A binder for the archaeal DNA/RNA-binding protein AlbA faces a mixed chemical problem at this site. An exposed strand edge offers backbone groups that need hydrogen-bond partners, and charged side chains project from it. Beside them lies a nonpolar surface shared with a neighboring helix. The binder has to cover that surface without cutting the polar groups off from water or from a suitable partner.

The target sequence is: MLMEETSEPHGQEQTKKSETVVHIGNDPVMQSAVDVLSTIGNTKKVIIRSKGNSIPNAVAVANIITEKMLKGNSKVEKITLDTDAAAGIGRMTSTIEIILIKC

The starting design, a minibinder of 78 residues, is: SRRLRIEIDPSGVKSPNLMYALVDITALVLEYIEGGFDERIKRSVVRRLKRLRARYAGMRDPEIVAVVQHAIRAVENN

Folding the sequences together gives this model.
């Protein structure tokens, strides 16, 4: 995508679903939780995704949102733990998807 | 290739222990997946999930017992 102009991607125009995906990697859990909090505040729904050794971080982030930052005003809608065989021979990559909603 | 997909629908779960249990469940299931679906690891993971289930049964948390049981069935049937 050419970004010489400061225009934002028009994907934000699709507000009917209000979904945004946040990838959780190896950043500090609290920093990631702040990012998720900002996202869910704007969109009402956030999809947290992570893989491999970052999966515990993703679960911890979701826990911080639902039990601390938005306690009483959020919930986990769905959790999916899956495998990803795209990593090649001798490797299996696990993935997690946690859907949070602001309520 | 072998695949394991576990979907957990926590709607209606009011227990304050849900996310703490999910940390333990995901760690155990990950051991099985990352271990390449090894049958010895499978048996170990199932045993440990059953101990987790017993822990929450002892805490009288039937909602979490059901969540852990769902994970047990998914691993056992894989």
């Amino acid at each position: 995508m050419l970004m010489e102009e400061t225009s934002e991607p028009h994907g934000q125009e699709q507000t009917k679903k209000s979904e945004t995906v946040v990838h959780i990697g190896n950043d500090p859990v609290m920093q990631s939780a702040v990012d998720v909090l900002s996202t869910i505040g704007n969109t009402k729904k956030v999809i947290i995704r992570s893989k491999g050794n970052s999966i515990p971080n993703a679960v911890a982030v979701a826990n911080i949102i639902t039990e601390k930052m938005l306690k009483g005003n959020s919930k986990v809608e769905k959790i999916t733990l899956d495998t990803d065989a795209a990593a090649g021979i001798g490797r299996m990559t696990s993935t997690i998807e946690i859907i949070l909603i602001k309520c | 290739s072998r695949r394991l997909r576990i979907e957990i629908d926590p709607s209606g779960v009011k227990s304050p222990n849900l996310m703490y249990a999910l940390v333990d469940i995901t760690a155990l299931v990950l051991e099985y997946i990352e271990g390449g679906f090894d049958e010895r690891i499978k048996r170990s993971v199932v045993r440990r999930l059953k101990r987790l289930r017993a822990r929450y049964a002892g805490m009288r948390d039937p909602e979490i017992v059901a969540v852990v049981q769902h994970a047990i069935r998914a691993v056992e049937n894989n």

All structures and binding effects described here are predicted by computation, and none is measured in a laboratory.

At the start, binder residues L4, I6 and I8 form backbone hydrogen bonds with target residues T83, L81 and I79, respectively. The binder's first helix lies against both this strand and the target helix that carries I55, V59, A62 and N63. Each round makes its substitutions in the incumbent, the best binder so far.

## Round 1: L22E

Binder L22 rests against target I79. What does L22E do to the design?

Result: A large predicted loss. The variant has no reliably placed complex, so its new contacts are unknown. A likely cause is that glutamate puts a charge where leucine meets a nonpolar side chain, and taking a carboxylate out of water is costly.

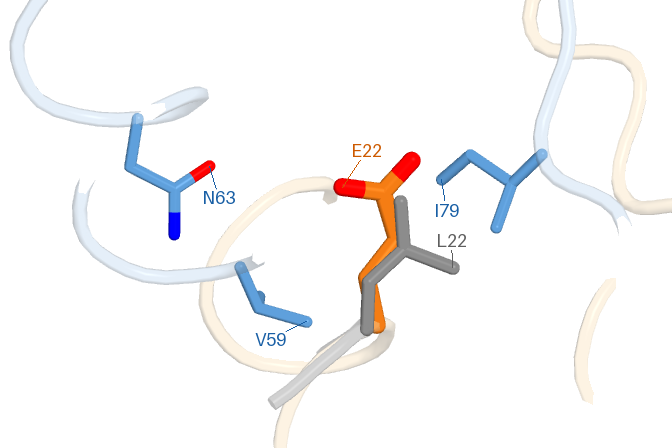
L22E is shown with target V59, N63 and I79, with the old side chain in gray, the new one in orange and target residues in blue. Here and below, any dashes link polar atoms that lie close in one sampled model; the text counts only contacts that most of the models share.

## Round 2: V23G

In the binder helix, V23 presses against target V59. How does V23G, which removes the side chain, compare?

Result: The variant ranks higher and becomes the incumbent. G23 only grazes V59. Glycine usually destabilizes a helix, so the gain suggests that valine crowds this spot and that the extra room lets the surfaces settle together.

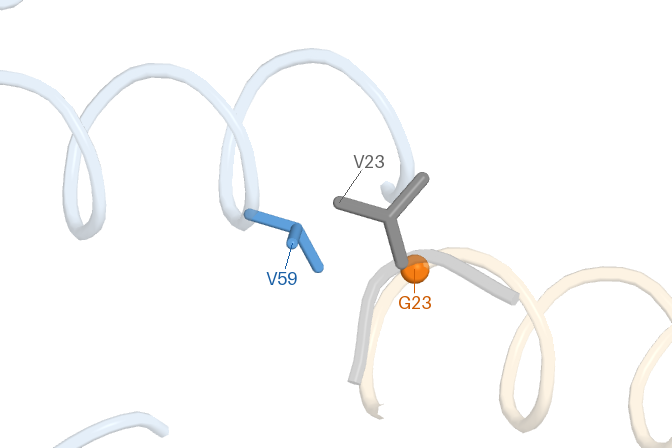
V23G is shown beside target V59.

## Round 3: P10R

Binder P10 sits in the loop after the first strand, against target V76 and E77. What follows from P10R?

Result: The predicted effect is strongly negative. R10 keeps both neighbors and adds a backbone hydrogen bond with E77. Elsewhere, binder R5 is no longer near the like charge of target K78, and binder E34 loses its bond to the backbone of target S94. These mixed changes do not explain so large a loss, though a long, charged side chain may be ill-suited beside V76.

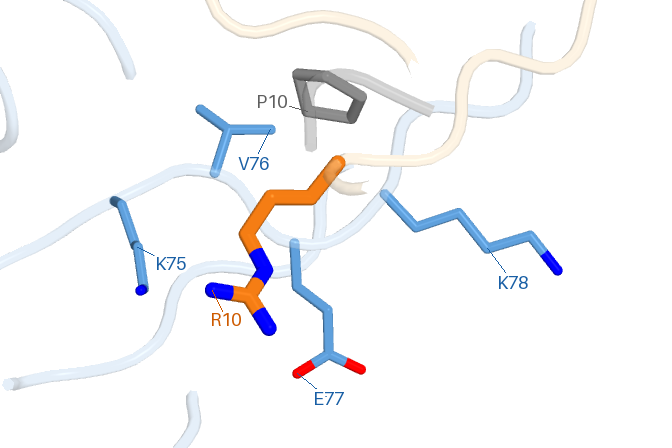
P10R appears with target K75, V76, E77 and K78.

## Round 4: L22Y

How does the design respond to L22Y, which puts an aromatic ring at the helix position facing target I79?

Result: It ranks far lower. The leucine's packing gives way to a complex too uncertain to interpret. Tyrosine may be too bulky or too polar here, and together with L22E this suggests a space suited to a medium-sized nonpolar side chain.

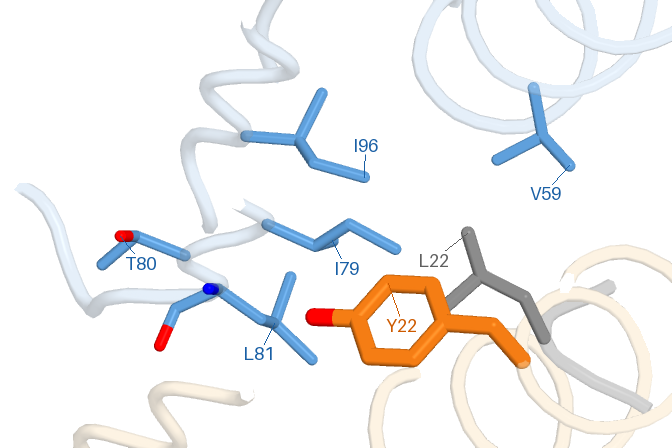
L22Y is drawn among target V59, I79, T80, L81 and I96.

## Round 5: F37Y

Binder F37, in the loop after the first helix, lies on target T83 and M92. What is the effect of the hydroxyl added by F37Y?

Result: A predicted loss. Y37 hydrogen-bonds to T83 but gives up the ring's packing, and binder L4 loses its backbone pairing with T83. The new polar contact apparently does not repay the lost nonpolar ones.

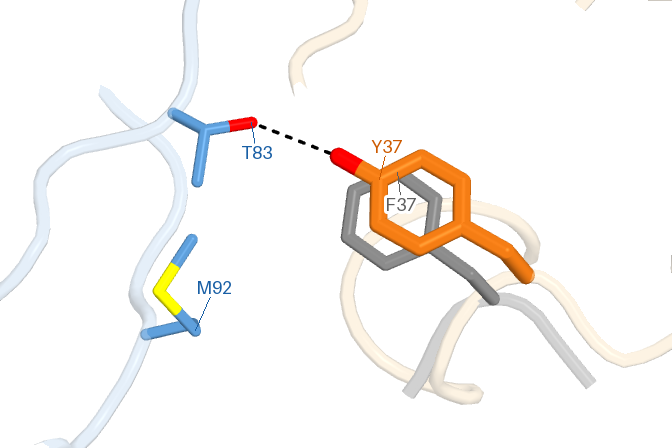
F37Y is shown with target T83 and M92.

## Round 6: R2F

Near the binder's N-terminus, R2 only brushes target T83 and M92. Where does R2F rank?

Result: Lower than the incumbent. F2 makes only glancing contact with target D82 and T83. Binder E34 loses its bond to the backbone of target S94, and binder R5 is no longer close to target K78. The contacts give no clear cause, but the ring may remain unfavorably exposed to water.

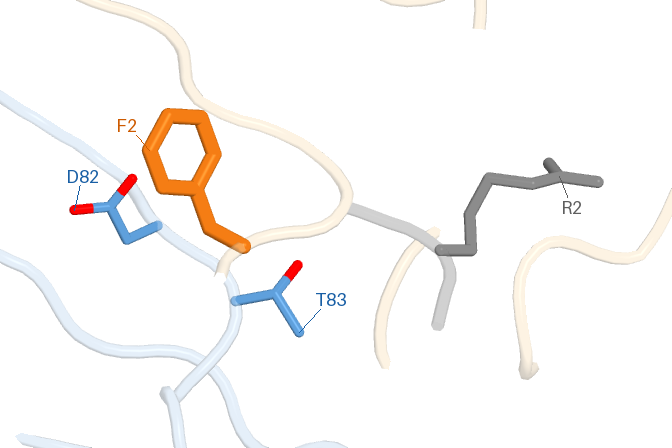
R2F appears with target D82 and T83, with the old binder laid onto the new pose.

## Round 7: E34A+F37L

Binder E34 hydrogen-bonds from the helix to target S94, while binder F37 covers target T83 and M92. What does E34A+F37L do?

Result: The pair brings a large predicted loss. A34 has no lasting target contact, and L37 retains only M92. Binder R3 loses its salt bridge to target D82. Binder M19 trades target A62 for T66 and E67, and binder L22 reaches target V76, which suggests a shifted helix. The loss cannot be assigned to either substitution alone.

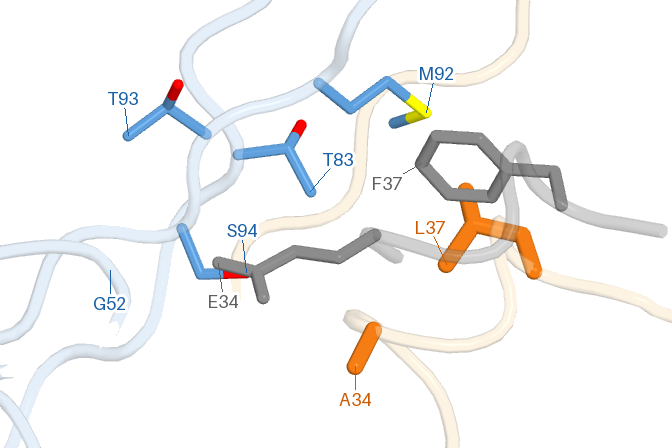
E34A+F37L is shown with target G52, T83, M92, T93 and S94.

## Round 8: M19I+I33L

Both substitutions in M19I+I33L keep a binder helix position nonpolar. How does the pair fare?

Result: It ranks far lower. Position 19 keeps target N63 but loses A62, and position 33 keeps target T83 but loses S94. A hydrogen bond from the backbone of binder L4 to T83 also disappears. Shape and reach seem to matter beyond nonpolar character, though each substitution's share is unknown.

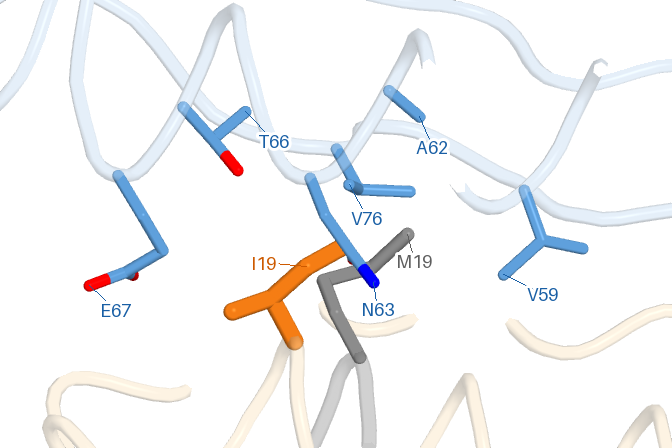
M19I is drawn with target V59, A62, N63, T66, E67 and V76.

## Round 9: R5F

Just before the binder's first strand, R5 lies across target T80 and D82 and forms a salt bridge with D82, although it is also near the positive target K78. What happens with R5F?

Result: The predicted effect is strongly negative. No dependable binding arrangement emerges. Phenylalanine removes the possible repulsion but cannot form the salt bridge, so it plausibly leaves this polar face of the target strand poorly matched.

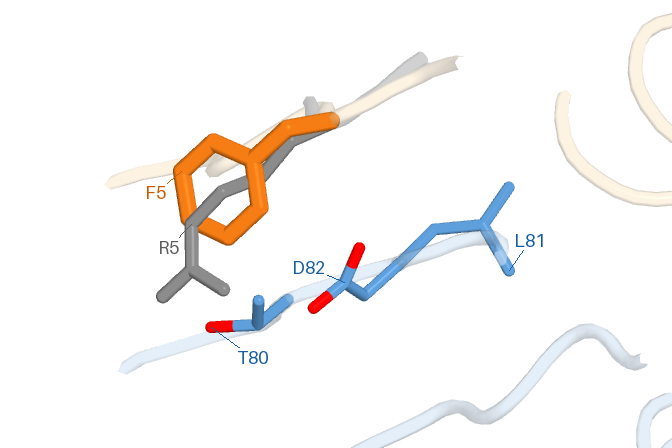
R5F appears beside target T80, L81 and D82.

## Round 10: L4R

Binder L4, in the N-terminal loop, holds target T83 through backbone hydrogen bonds. How does L4R compare?

Result: The ranking is essentially unchanged, and the incumbent stays. R4 loses those bonds and only skims target L81 and D82, and binder P10 and M19 also lose some packing. Binder L30 and I33 gain contact with L81, and binder E34 trades a bond to the backbone of target S94 for packing against that residue. The changes may roughly cancel.

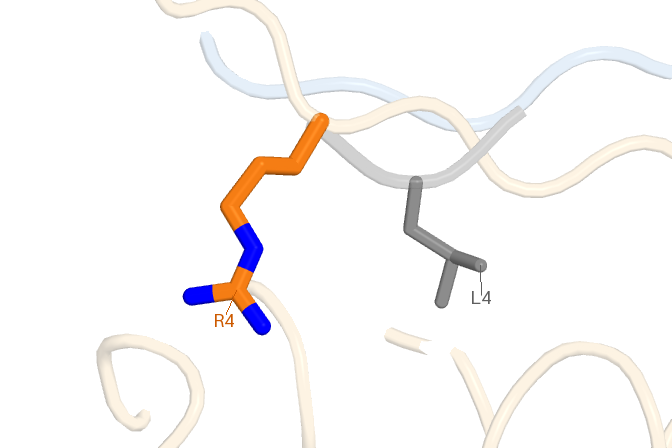
L4R is shown with the old binder laid onto the new pose and no target residue close enough to draw.

## Round 11: L4F+E34V

L4F+E34V enlarges the loop residue at target T83 and makes the helix residue at target S94 nonpolar. What is the outcome?

Result: A large predicted loss. The binder cannot be placed with confidence. Valine cannot make glutamate's side-chain hydrogen bonds and is less suited to a helix, while phenylalanine may crowd the paired backbones. Either or both could be responsible.

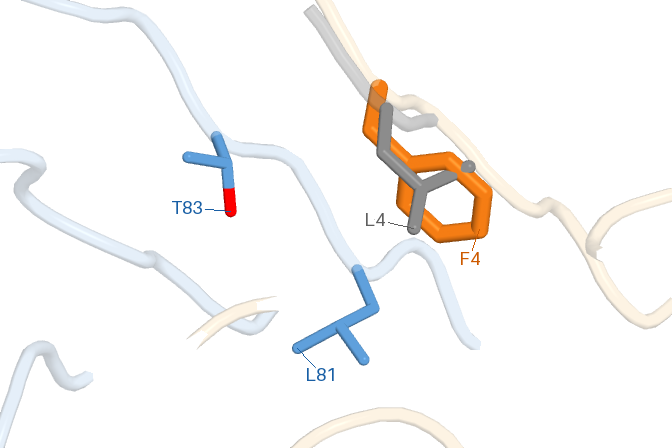
L4F is drawn with target L81 and T83.

## Round 12: I33R+F37L

Binder I33 sits against target T83 and S94, near the contact between binder F37 and target M92. Where does I33R+F37L rank?

Result: Far lower. The modelled complex is too uncertain to show new contacts. Arginine may force a charge into a closely packed spot, and leucine offers less surface than phenylalanine. F37L also appears in round 7, but neither pair isolates its effect.

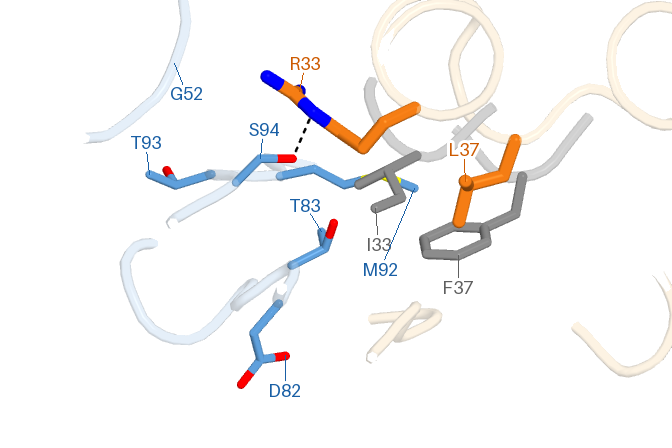
I33R+F37L appears with target G52, D82, T83, M92, T93 and S94.

## Round 13: I8F+P10V

Binder I8 pairs with and rests on target I79, and binder P10 follows in the loop. What does I8F+P10V do?

Result: A large predicted gain makes this the incumbent, with V23G retained. F8 keeps both interactions with I79 and also reaches target L81. V10 stays against target V76 and exchanges packing on target E77 for a backbone hydrogen bond with it. Binder S11 gains hydrogen bonds with target K75 and E77 and packs against E77, while binder R5 is no longer near target K78.

The ring probably fills nonpolar space, and replacing proline supplies a backbone NH that can extend the strand pairing. P10R makes a backbone bond with E77 too, yet ranks far lower, so that bond alone is not enough. Neither substitution can take sole credit.

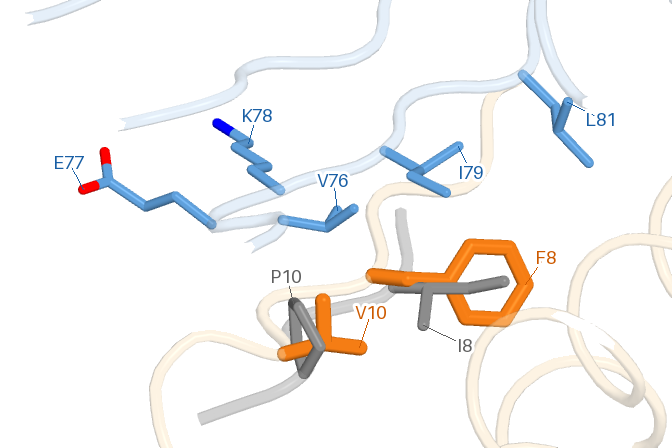
I8F+P10V is shown with target V76, E77, K78, I79 and L81.

## Round 14: T26S

In the incumbent, binder helix residue T26 contacts target L81. What comes of removing a methyl group with T26S?

Result: The predicted effect is positive, and T26S is carried forward. S26 still contacts L81. Binder V10, L18 and M19 gain packing against target K78, V76 and V59, respectively. Binder E7 and L30 lose contact with target T80 and I55, and binder E34 loses its bond to the backbone of target S94. As with V23G, a smaller side chain may let the helix seat better.

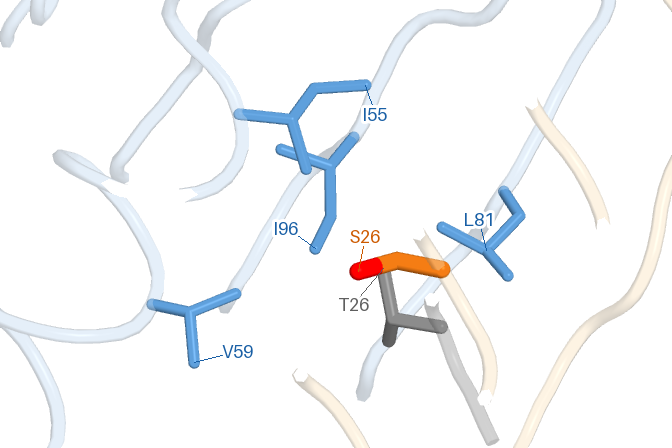
T26S is drawn with target I55, V59, L81 and I96.

## Round 15: S1E

Binder S1 lies at the fringe of the interface, near target M92. What does the negative charge of S1E change?

Result: The predicted effect is neutral, so the incumbent remains. Like serine, glutamate scarcely meets M92, and binder R3 loses its packing against target T83. The chain end is probably exposed enough to accept either residue.

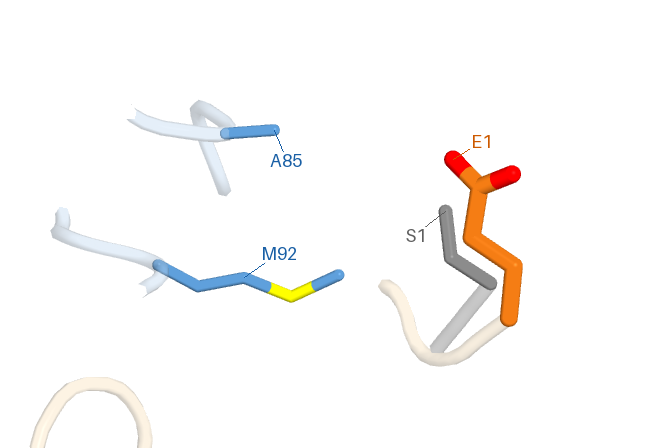
S1E appears with target A85 and M92.

## Round 16: D9Y

On the binder strand, D9 makes only slight contact with target E77. How does D9Y fare?

Result: It ranks about level with the incumbent and is not kept. Y9 lies against target K78, while binder V10 trades K78 for target I79 and binder M19 loses target V76 and I79. Packing seems to be redistributed without net benefit.

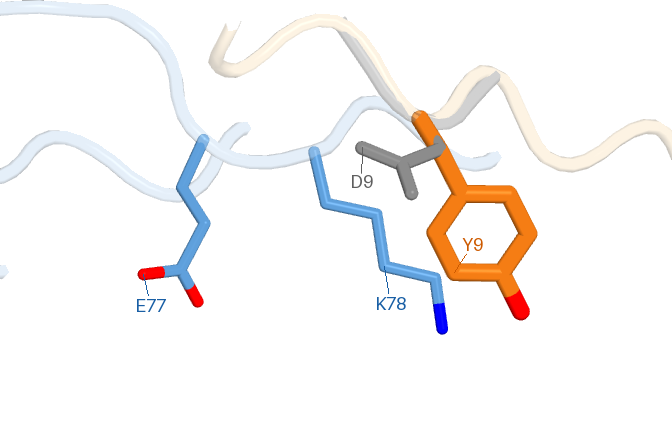
D9Y is shown with target E77 and K78.

## What the predictions favor

The best design overall carries I8F+P10V+V23G+T26S. It ranks far higher than the start, and its interface is predicted with confidence.

Its sequence is: SRRLRIEFDVSGVKSPNLMYALGDISALVLEYIEGGFDERIKRSVVRRLKRLRARYAGMRDPEIVAVVQHAIRAVENN

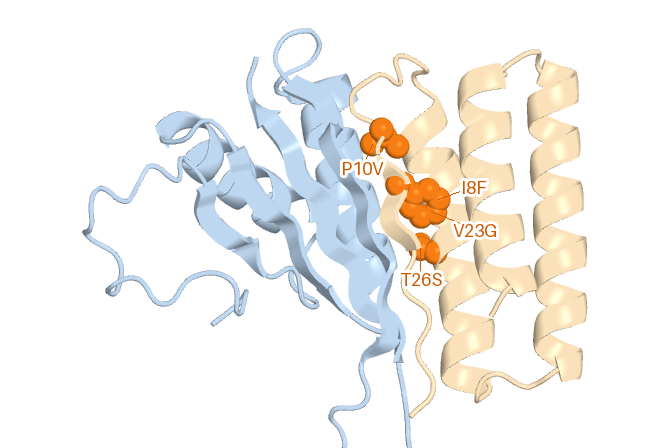
The whole final complex is shown with the target in pale blue, the binder in pale orange and the side chains that differ from the start as orange spheres.

The predictions favor a binder whose backbone pairs along the target strand from T83 to E77, using binder positions 4, 6, 8, 10 and 11. Phenylalanine at 8 together with valine at 10 suits the nonpolar target residues V76, I79 and L81. The strand's charges are met by opposite ones, with binder R3 and R5 at target D82 and binder E7 at target K78.

Along the binder helix, the favored pattern is leucine at 22 against target I79, with small residues nearby: glycine at 23 and serine at 26. Binder M19 covers the target helix. At the other end, binder I33, E34 and F37 meet target T83 and the stretch from M92 to S94, with nonpolar packing from 33 and 37 and a hydrogen bond from 34. The case for keeping M19, I33 and E34 rests on paired substitutions only. Binder positions 1, 4 and 9 each tolerate the single substitution tried.

The predictions disfavor glutamate or tyrosine at binder position 22, arginine at 10, phenylalanine in place of arginine at 2 or 5, and a hydroxyl on the ring at 37. Overall, they favor matched charges, extended backbone pairing, added bulk only where nonpolar space can take it, and small side chains where the two helices approach closely.